# Changing a nanobody against a plasmid stabilization protein

The target is a plasmid stabilization protein from an Acidobacteriota bacterium.

Target sequence: MTRIAVRFHPEAEAEYLEALRWYRERSPMTAVRFEAEFSRSVEKIQQAPERWPRYLGDSRRFLLHQFPFEIVYQSSASLVLVLAVAHGHRRPGYWRGRV

Starting nanobody, numbered sequentially along the chain: EVQLVESGGGLVQPGGSLRLSCAASGRTGSINVLAWFRQAPGQEREFVAGIVKIFSPTLYADSVRGRFTNSRDNSKNTLYLQMNSLRAEDTAVYYCAAIIIEDDENGLPLEPTAYWGQGTLVTVSS

Predicted starting complex, target first:
Amino acid sequence: MTRIAVRFHPEAEAEYLEALRWYRERSPMTAVRFEAEFSRSVEKIQQAPERWPRYLGDSRRFLLHQFPFEIVYQSSASLVLVLAVAHGHRRPGYWRGRV
Amino acid sequence: EVQLVESGGGLVQPGGSLRLSCAASGRTGSINVLAWFRQAPGQEREFVAGIVKIFSPTLYADSVRGRFTNSRDNSKNTLYLQMNSLRAEDTAVYYCAAIIIEDDENGLPLEPTAYWGQGTLVTVSS
Repeated sequence: MTRIAVRFHPEAEAEYLEALRWYRERSPMTAVRFEAEFSRSVEKIQQAPERWPRYLGDSRRFLLHQFPFEIVYQSSASLVLVLAVAHGHRRPGYWRGRV
Repeated sequence: EVQLVESGGGLVQPGGSLRLSCAASGRTGSINVLAWFRQAPGQEREFVAGIVKIFSPTLYADSVRGRFTNSRDNSKNTLYLQMNSLRAEDTAVYYCAAIIIEDDENGLPLEPTAYWGQGTLVTVSS
């Protein structure tokens, strides 16, 4: 069974690690919850890349339920590219240069 | 549903190395996070290193970064922790944890469930 590949833009990866570090410094258990929900969210995107709401340009976004973050991505037949792991206070579209 | 068995602990001198193993069985395909935690006497259990299922980079606690390496052998359902340049403050019982998160009937994430091993003791002493 072949799954569509998922890759992260380097700046999206950095955003995820920064968020995770922020939670870990304050509550190790909250950081575990963030990791788990993030992993599940990417899994949902991988399983059905076109199911989630369209966003700016050719992107789509997936909103985490328990954390103020969204996953911004683009997809093709062979690839899901995560463009941003964006905190809800960030300016919409700040990641557009990453396309 | 998930069972975890740690091994590889022991007594080692400062500056030495150990490799811990965590063998997972049961619903291993459902695991979202595999992680190492440790607990020193009189301390709270603390995160050491973790791997998220879909996103490969290992995240480390600051106190171990550069000294410990987390890795996974999917063919054996085994998580490894290579511990180098060990220090006295690394003395602890090391636990493997598997974290599973599922959705409710409406597609919203439930609280994660954590499965723990019984631990393996690492003692760093001259």

Every structure and binding effect described here is predicted by computation, not measured.

1. The nanobody receives p.Phe55Tyr in CDR2 and p.Ile101Phe in CDR3. Phe55 lies against target Phe8, Glu13 and Tyr16, and Ile101 against target Ala36, Glu37 and Arg40. The pair is predicted to be harmful, and the starting sequence remains the working design. The variant cannot be placed reliably on the target. Added bulk at either site may be responsible.

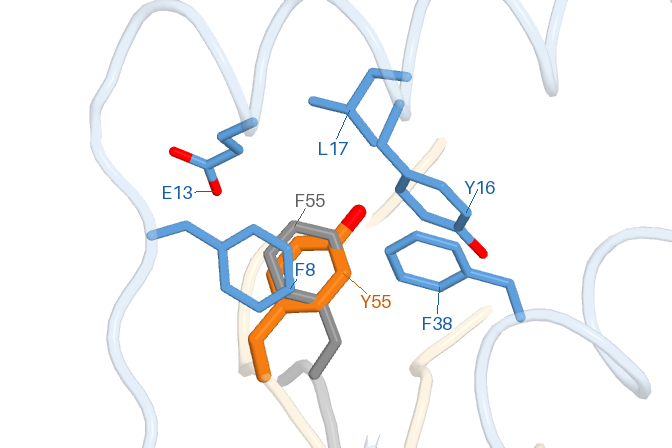
The p.Phe55Tyr site with target Phe8, Glu13, Tyr16, Leu17 and Phe38, showing the old side chain in gray, the new one in orange and target residues in blue. Dashes in these pictures mark polar contacts in a single prediction; a bond that most other predictions lack is treated as absent in the text.

2. This step combines p.Pro57Tyr in CDR2 with p.Asp103Tyr in CDR3. Pro57 only grazes target Glu13, while Asp103 forms salt bridges with target Arg40 and Lys44. Predicted affinity increases, and both changes enter the working design. The nanobody repositions: Tyr57 hydrogen-bonds to target Glu13 and rests against Leu17, while Tyr103 just reaches target Ala36. The longer reach and hydroxyl of Tyr57 plausibly help, but neither change is tested alone.

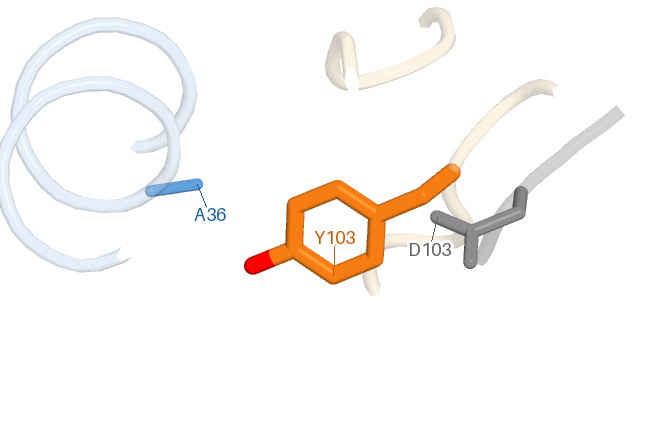
The p.Asp103Tyr site near target Ala36, with the old binder superposed on the new pose.

3. In CDR3, p.Glu111Trp replaces a glutamate that lightly contacts target Arg33. Predicted affinity decreases, so Glu111 stays. The tryptophan spreads across target Arg33, Gln66 and Phe67, but the nanobody moves and its CDR2 backbone loses hydrogen bonds to target Arg24. An acid may suit the positively charged Arg33 better than a large ring does, even though the ring touches more.

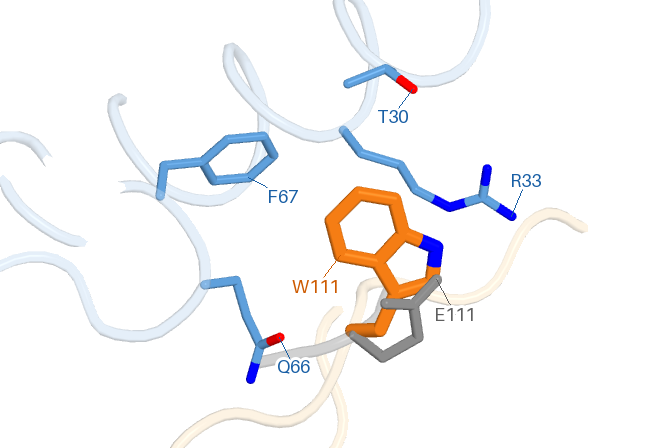
The p.Glu111Trp site with target Thr30, Arg33, Gln66 and Phe67, the old binder overlaid on the new pose.

4. The change p.Gly50Thr adds a side chain in CDR2, where the glycine backbone hydrogen-bonds to target Arg24. It is predicted to be very harmful and is dropped. Thr50 makes no lasting contact, and backbone hydrogen bonds from nanobody Ile51 to target Arg24 and from nanobody Lys53 to target Glu35 also disappear. A branched side chain probably disturbs how this stretch sits against the target.

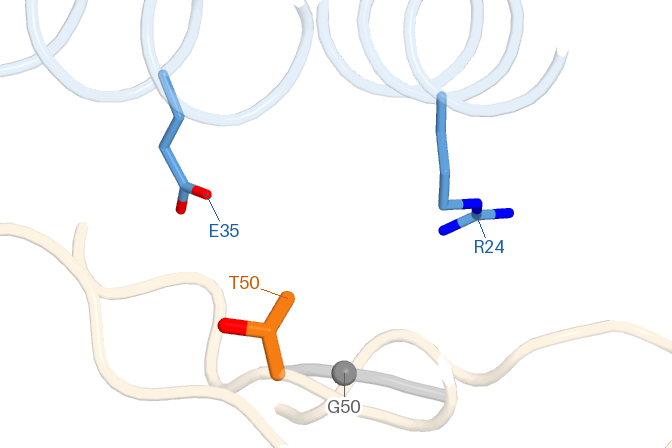
The p.Gly50Thr site with target Arg24 and Glu35.

5. Here p.Tyr57Val accompanies p.Tyr103Asp, which restores the original aspartate. Tyr57 contacts target Glu13 and Leu17, and Tyr103 skims target Ala36. Together the changes lower predicted affinity, so both tyrosines remain. In a shifted arrangement, Asp103 regains its salt bridges to target Arg40 and Lys44, while Val57 finds no stable partner. The salt bridges apparently do not make up for what the tyrosines provide.

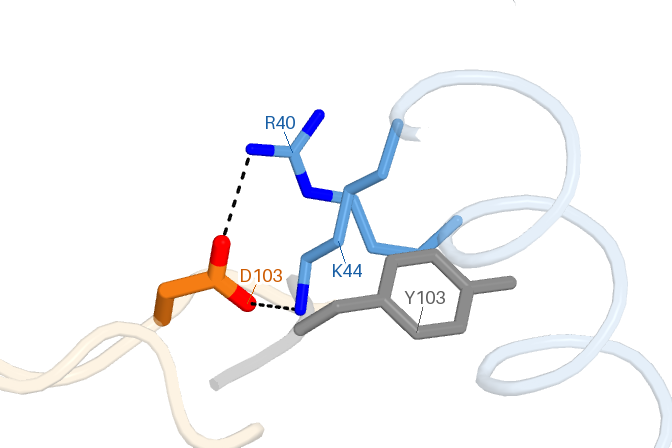
The p.Tyr103Asp site with target Arg40 and Lys44, the old binder superposed on the new pose.

6. With p.Gly50Val, a nonpolar side chain replaces the glycine whose backbone bonds to target Arg24. The prediction is that this is harmful, and Gly50 is kept. Val50 brushes target Leu20 and Glu35, the nanobody moves, and its Val52 leaves target Leu17 and Leu20. Since both threonine and valine do worse than glycine, their shared branched shape is a likely problem.

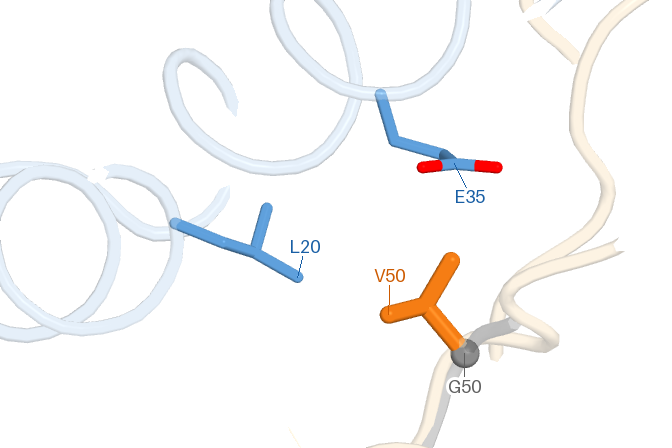
The p.Gly50Val site with target Leu20 and Glu35, the old binder overlaid on the new pose.

7. The change p.Phe55Lys puts a positive charge in place of the ring lying against target Phe8, Glu13, Tyr16 and Leu17. Predicted affinity decreases sharply, and Phe55 stays. No dependable model of the complex emerges. Although target Glu13 offers an opposite charge, the patch is mostly aromatic and nonpolar, so it probably accommodates lysine poorly.

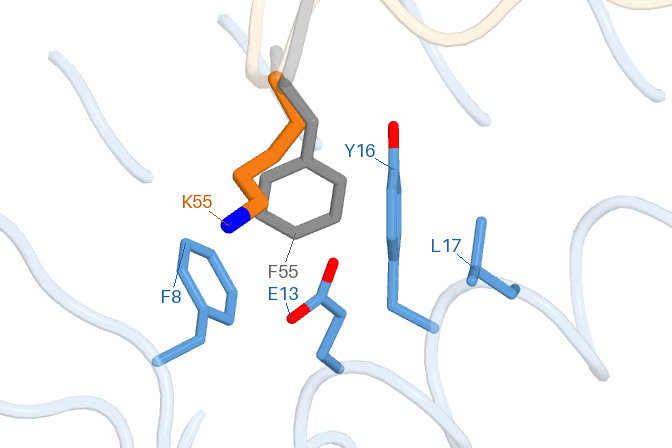
The p.Phe55Lys site with target Phe8, Glu13, Tyr16 and Leu17.

8. In CDR1, p.Asn32Gln lengthens a residue that has no consistent contact with the target. This is predicted to be helpful, and Gln32 joins the working design. It lies along target Ala36, Ser39 and Arg40, hydrogen-bonding to Ser39, Glu43 and the backbone of Arg40. The extra methylene likely brings the amide within reach of this helix. The nanobody also resettles and gives up the backbone bonds from its Gly50 and Ile51 to target Arg24, so those appear dispensable.

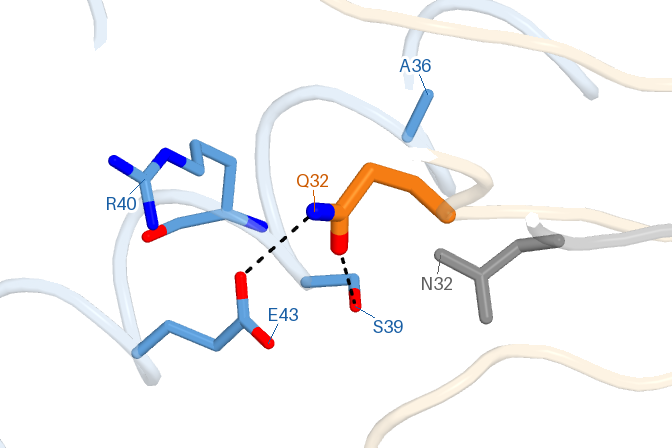
The p.Asn32Gln site with target Ala36, Ser39, Arg40 and Glu43, the old binder superposed on the new pose.

9. The CDR3 change p.Leu108Gln replaces a leucine that makes no regular target contact in the working design. It is predicted to be harmless but brings no clear gain, so Leu108 remains. Gln108 only glances off His65 in a target loop. The position probably lies at the rim of the interface, where either a polar or a nonpolar side chain can fit.

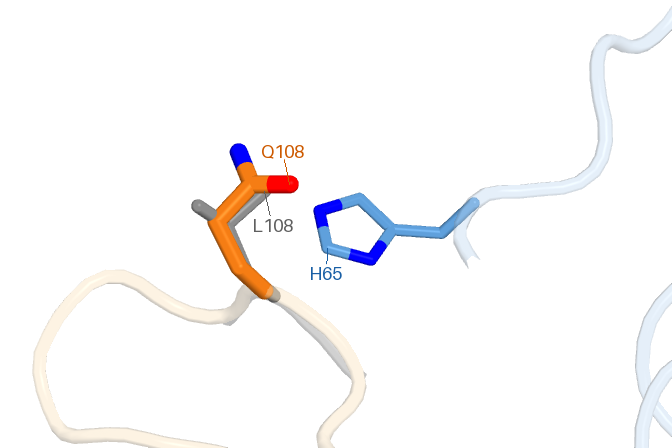
The p.Leu108Gln site with target His65.

10. In CDR2, p.Val52Gly removes a side chain that rests against target Glu35. A large decrease in predicted affinity follows, and Val52 is retained. Gly52 forms a backbone hydrogen bond to Glu35, but nanobody Phe55 loses target Phe38, and the framework residues Phe37 and Phe47 lose target Val32 and Arg24, respectively. Valine may brace the loop in a way that flexible glycine cannot.

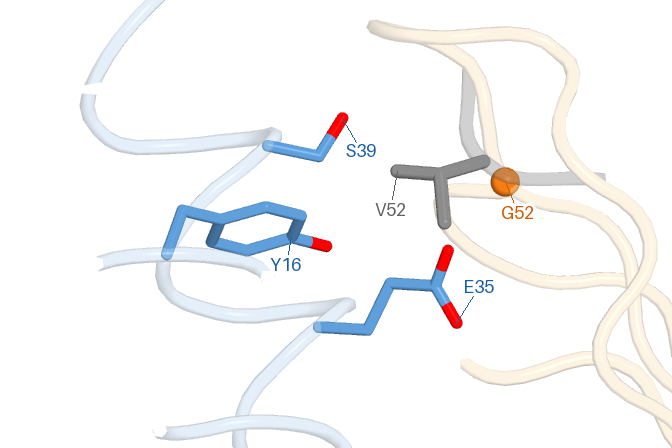
The p.Val52Gly site with target Tyr16, Glu35 and Ser39.

11. The change p.Ile101Val shortens the CDR3 side chain touching target Ala36, Glu37 and Arg40. Predicted affinity increases, so Val101 is carried forward. It keeps Ala36 and Arg40 and releases Glu37, while nanobody Pro112 gains contact with Ala36. The smaller side chain may let the loop sit closer to the helix, which would also fit the result of the pair containing Phe101 in step 1.

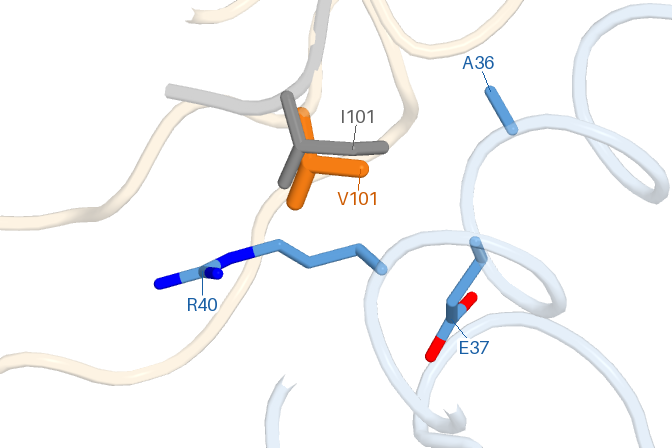
The p.Ile101Val site with target Ala36, Glu37 and Arg40.

12. In CDR2, p.Lys53Thr replaces a lysine that lies against target Glu43 and forms a salt bridge with it. The change is predicted to be strongly harmful, and Lys53 stays. The modelled complex becomes too uncertain for its contacts to be read. Threonine is short and neutral, so losing the charge pair is a reasonable explanation.

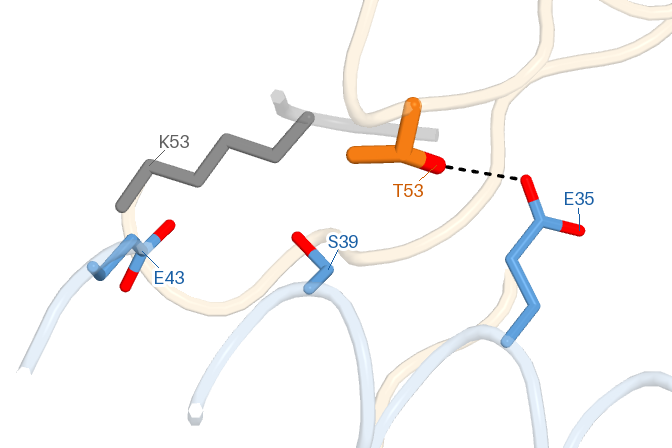
The p.Lys53Thr site with target Glu35, Ser39 and Glu43.

13. This step pairs p.Val33Ile in CDR1 with p.Glu111Arg in CDR3. Nanobody Val33 touches target Glu35 and Ala36, and Glu111 now forms a salt bridge with target Arg33. Predicted affinity falls steeply, and neither change is kept. Ile33 retains only Glu35, Arg111 brings a positive charge close to target Arg33, and the displaced nanobody loses its Gln32 contacts with target Ala36 and Ser39. Both repulsion and crowding could contribute.

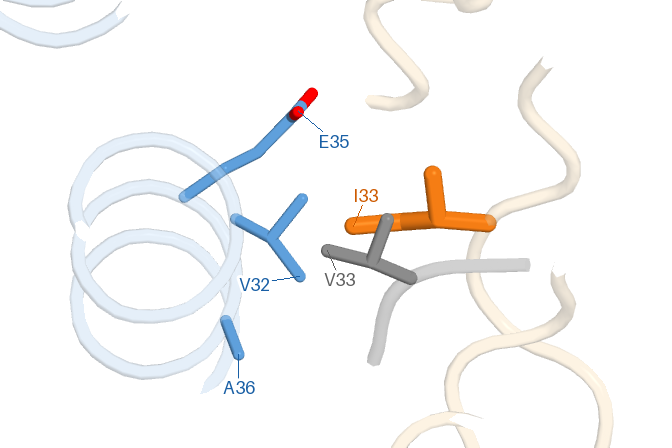
The p.Val33Ile site with target Val32, Glu35 and Ala36.

14. On its own, p.Val33Tyr puts a large ring where the nanobody's valine meets target Glu35 and Ala36. The predicted harm is severe, so Val33 remains. Tyr33 instead lies against target Val32, the nanobody shifts, and its Gln32 again parts from target Ala36 and Ser39. This suggests that extra bulk at position 33 pushes its neighbor off the helix.

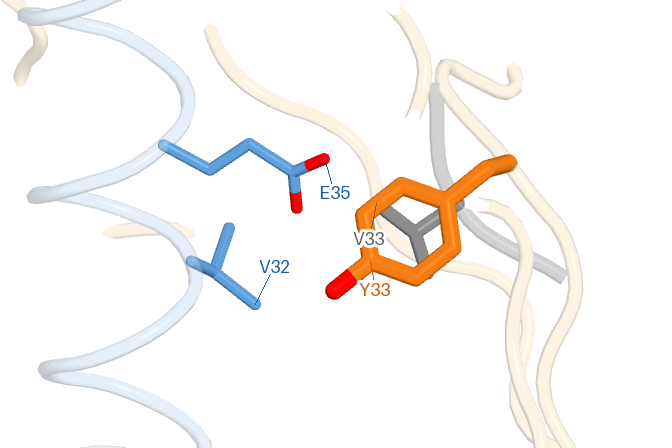
The p.Val33Tyr site with target Val32 and Glu35, the old binder overlaid on the new pose.

15. The changes p.Phe55Ser and p.Tyr57Glu replace aromatic residues in CDR2. Phe55 sits among target Phe8, Tyr16 and Phe38, and Tyr57 hydrogen-bonds to target Glu13. Predicted affinity decreases, leaving the working design unchanged. Neither new residue holds a contact with the target. Serine is probably too small for the aromatic patch, and glutamate may be repelled by Glu13, but their effects cannot be separated.

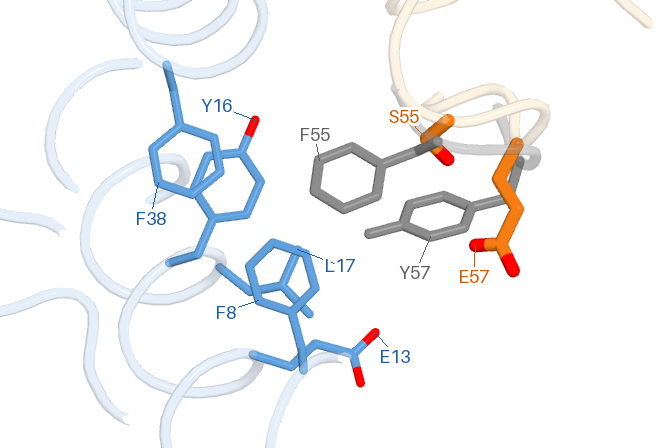
The p.Phe55Ser and p.Tyr57Glu sites with target Phe8, Glu13, Tyr16, Leu17 and Phe38.

16. With p.Phe55Ile, a branched nonpolar side chain replaces the ring that contacts target Phe8, Tyr16 and Phe38. This is predicted to be very harmful, and Phe55 is kept. Ile55 reaches only Phe38, which the neighboring nanobody Ile54 no longer touches. The patch seems to need the reach and flat shape of phenylalanine as well as its nonpolar character. The contacts do not explain why this loss exceeds that in step 15.

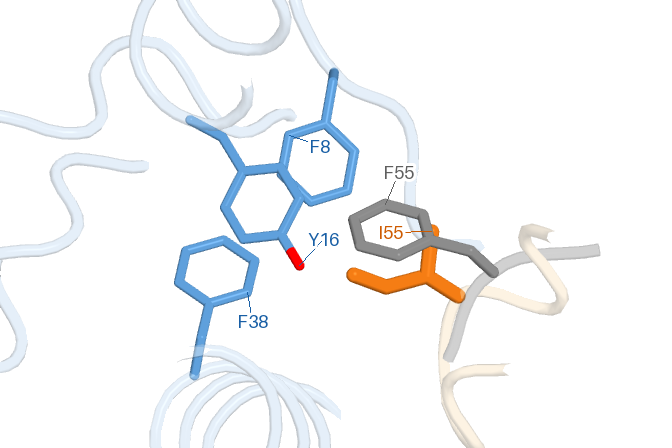
The p.Phe55Ile site with target Phe8, Tyr16 and Phe38.

The best design carries p.Asn32Gln, p.Pro57Tyr, p.Ile101Val and p.Asp103Tyr. Its predicted affinity is far higher than that of the starting nanobody, and its interface is modelled with confidence.

Final sequence: EVQLVESGGGLVQPGGSLRLSCAASGRTGSIQVLAWFRQAPGQEREFVAGIVKIFSYTLYADSVRGRFTNSRDNSKNTLYLQMNSLRAEDTAVYYCAAIIVEYDENGLPLEPTAYWGQGTLVTVSS

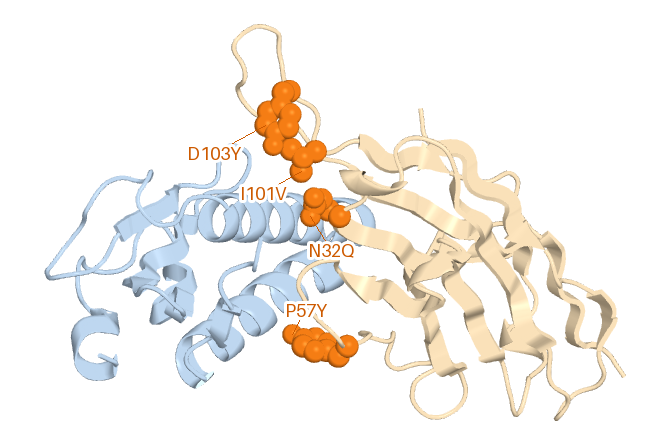
The whole final complex, with the target in pale blue, the nanobody in pale orange and the side chains that differ from the start as orange spheres.

Against this largely helical surface, the predictions favor a binder with phenylalanine at position 55, set among target Phe8, Tyr16 and Phe38. They favor lysine at 53 to pair with target Glu43, and glutamine at 32 to hydrogen-bond with target Ser39, Arg40 and Glu43. Compact valines suit positions 33, 52 and 101, along the target helix bearing Glu35 and Ala36. Glycine is preferred at 50, and glutamate at 111 opposite target Arg33. Tyrosines at 57 and 103 are favored as a pair, and in the final model they hydrogen-bond to target Glu13 and Arg40, respectively. Position 108 accepts leucine or glutamine.

The predictions argue against branched side chains at binder position 50, large rings at 33 or 111, and glycine at 52. They also discourage removing the charge at 53 or replacing the ring at 55 with a charged or aliphatic side chain.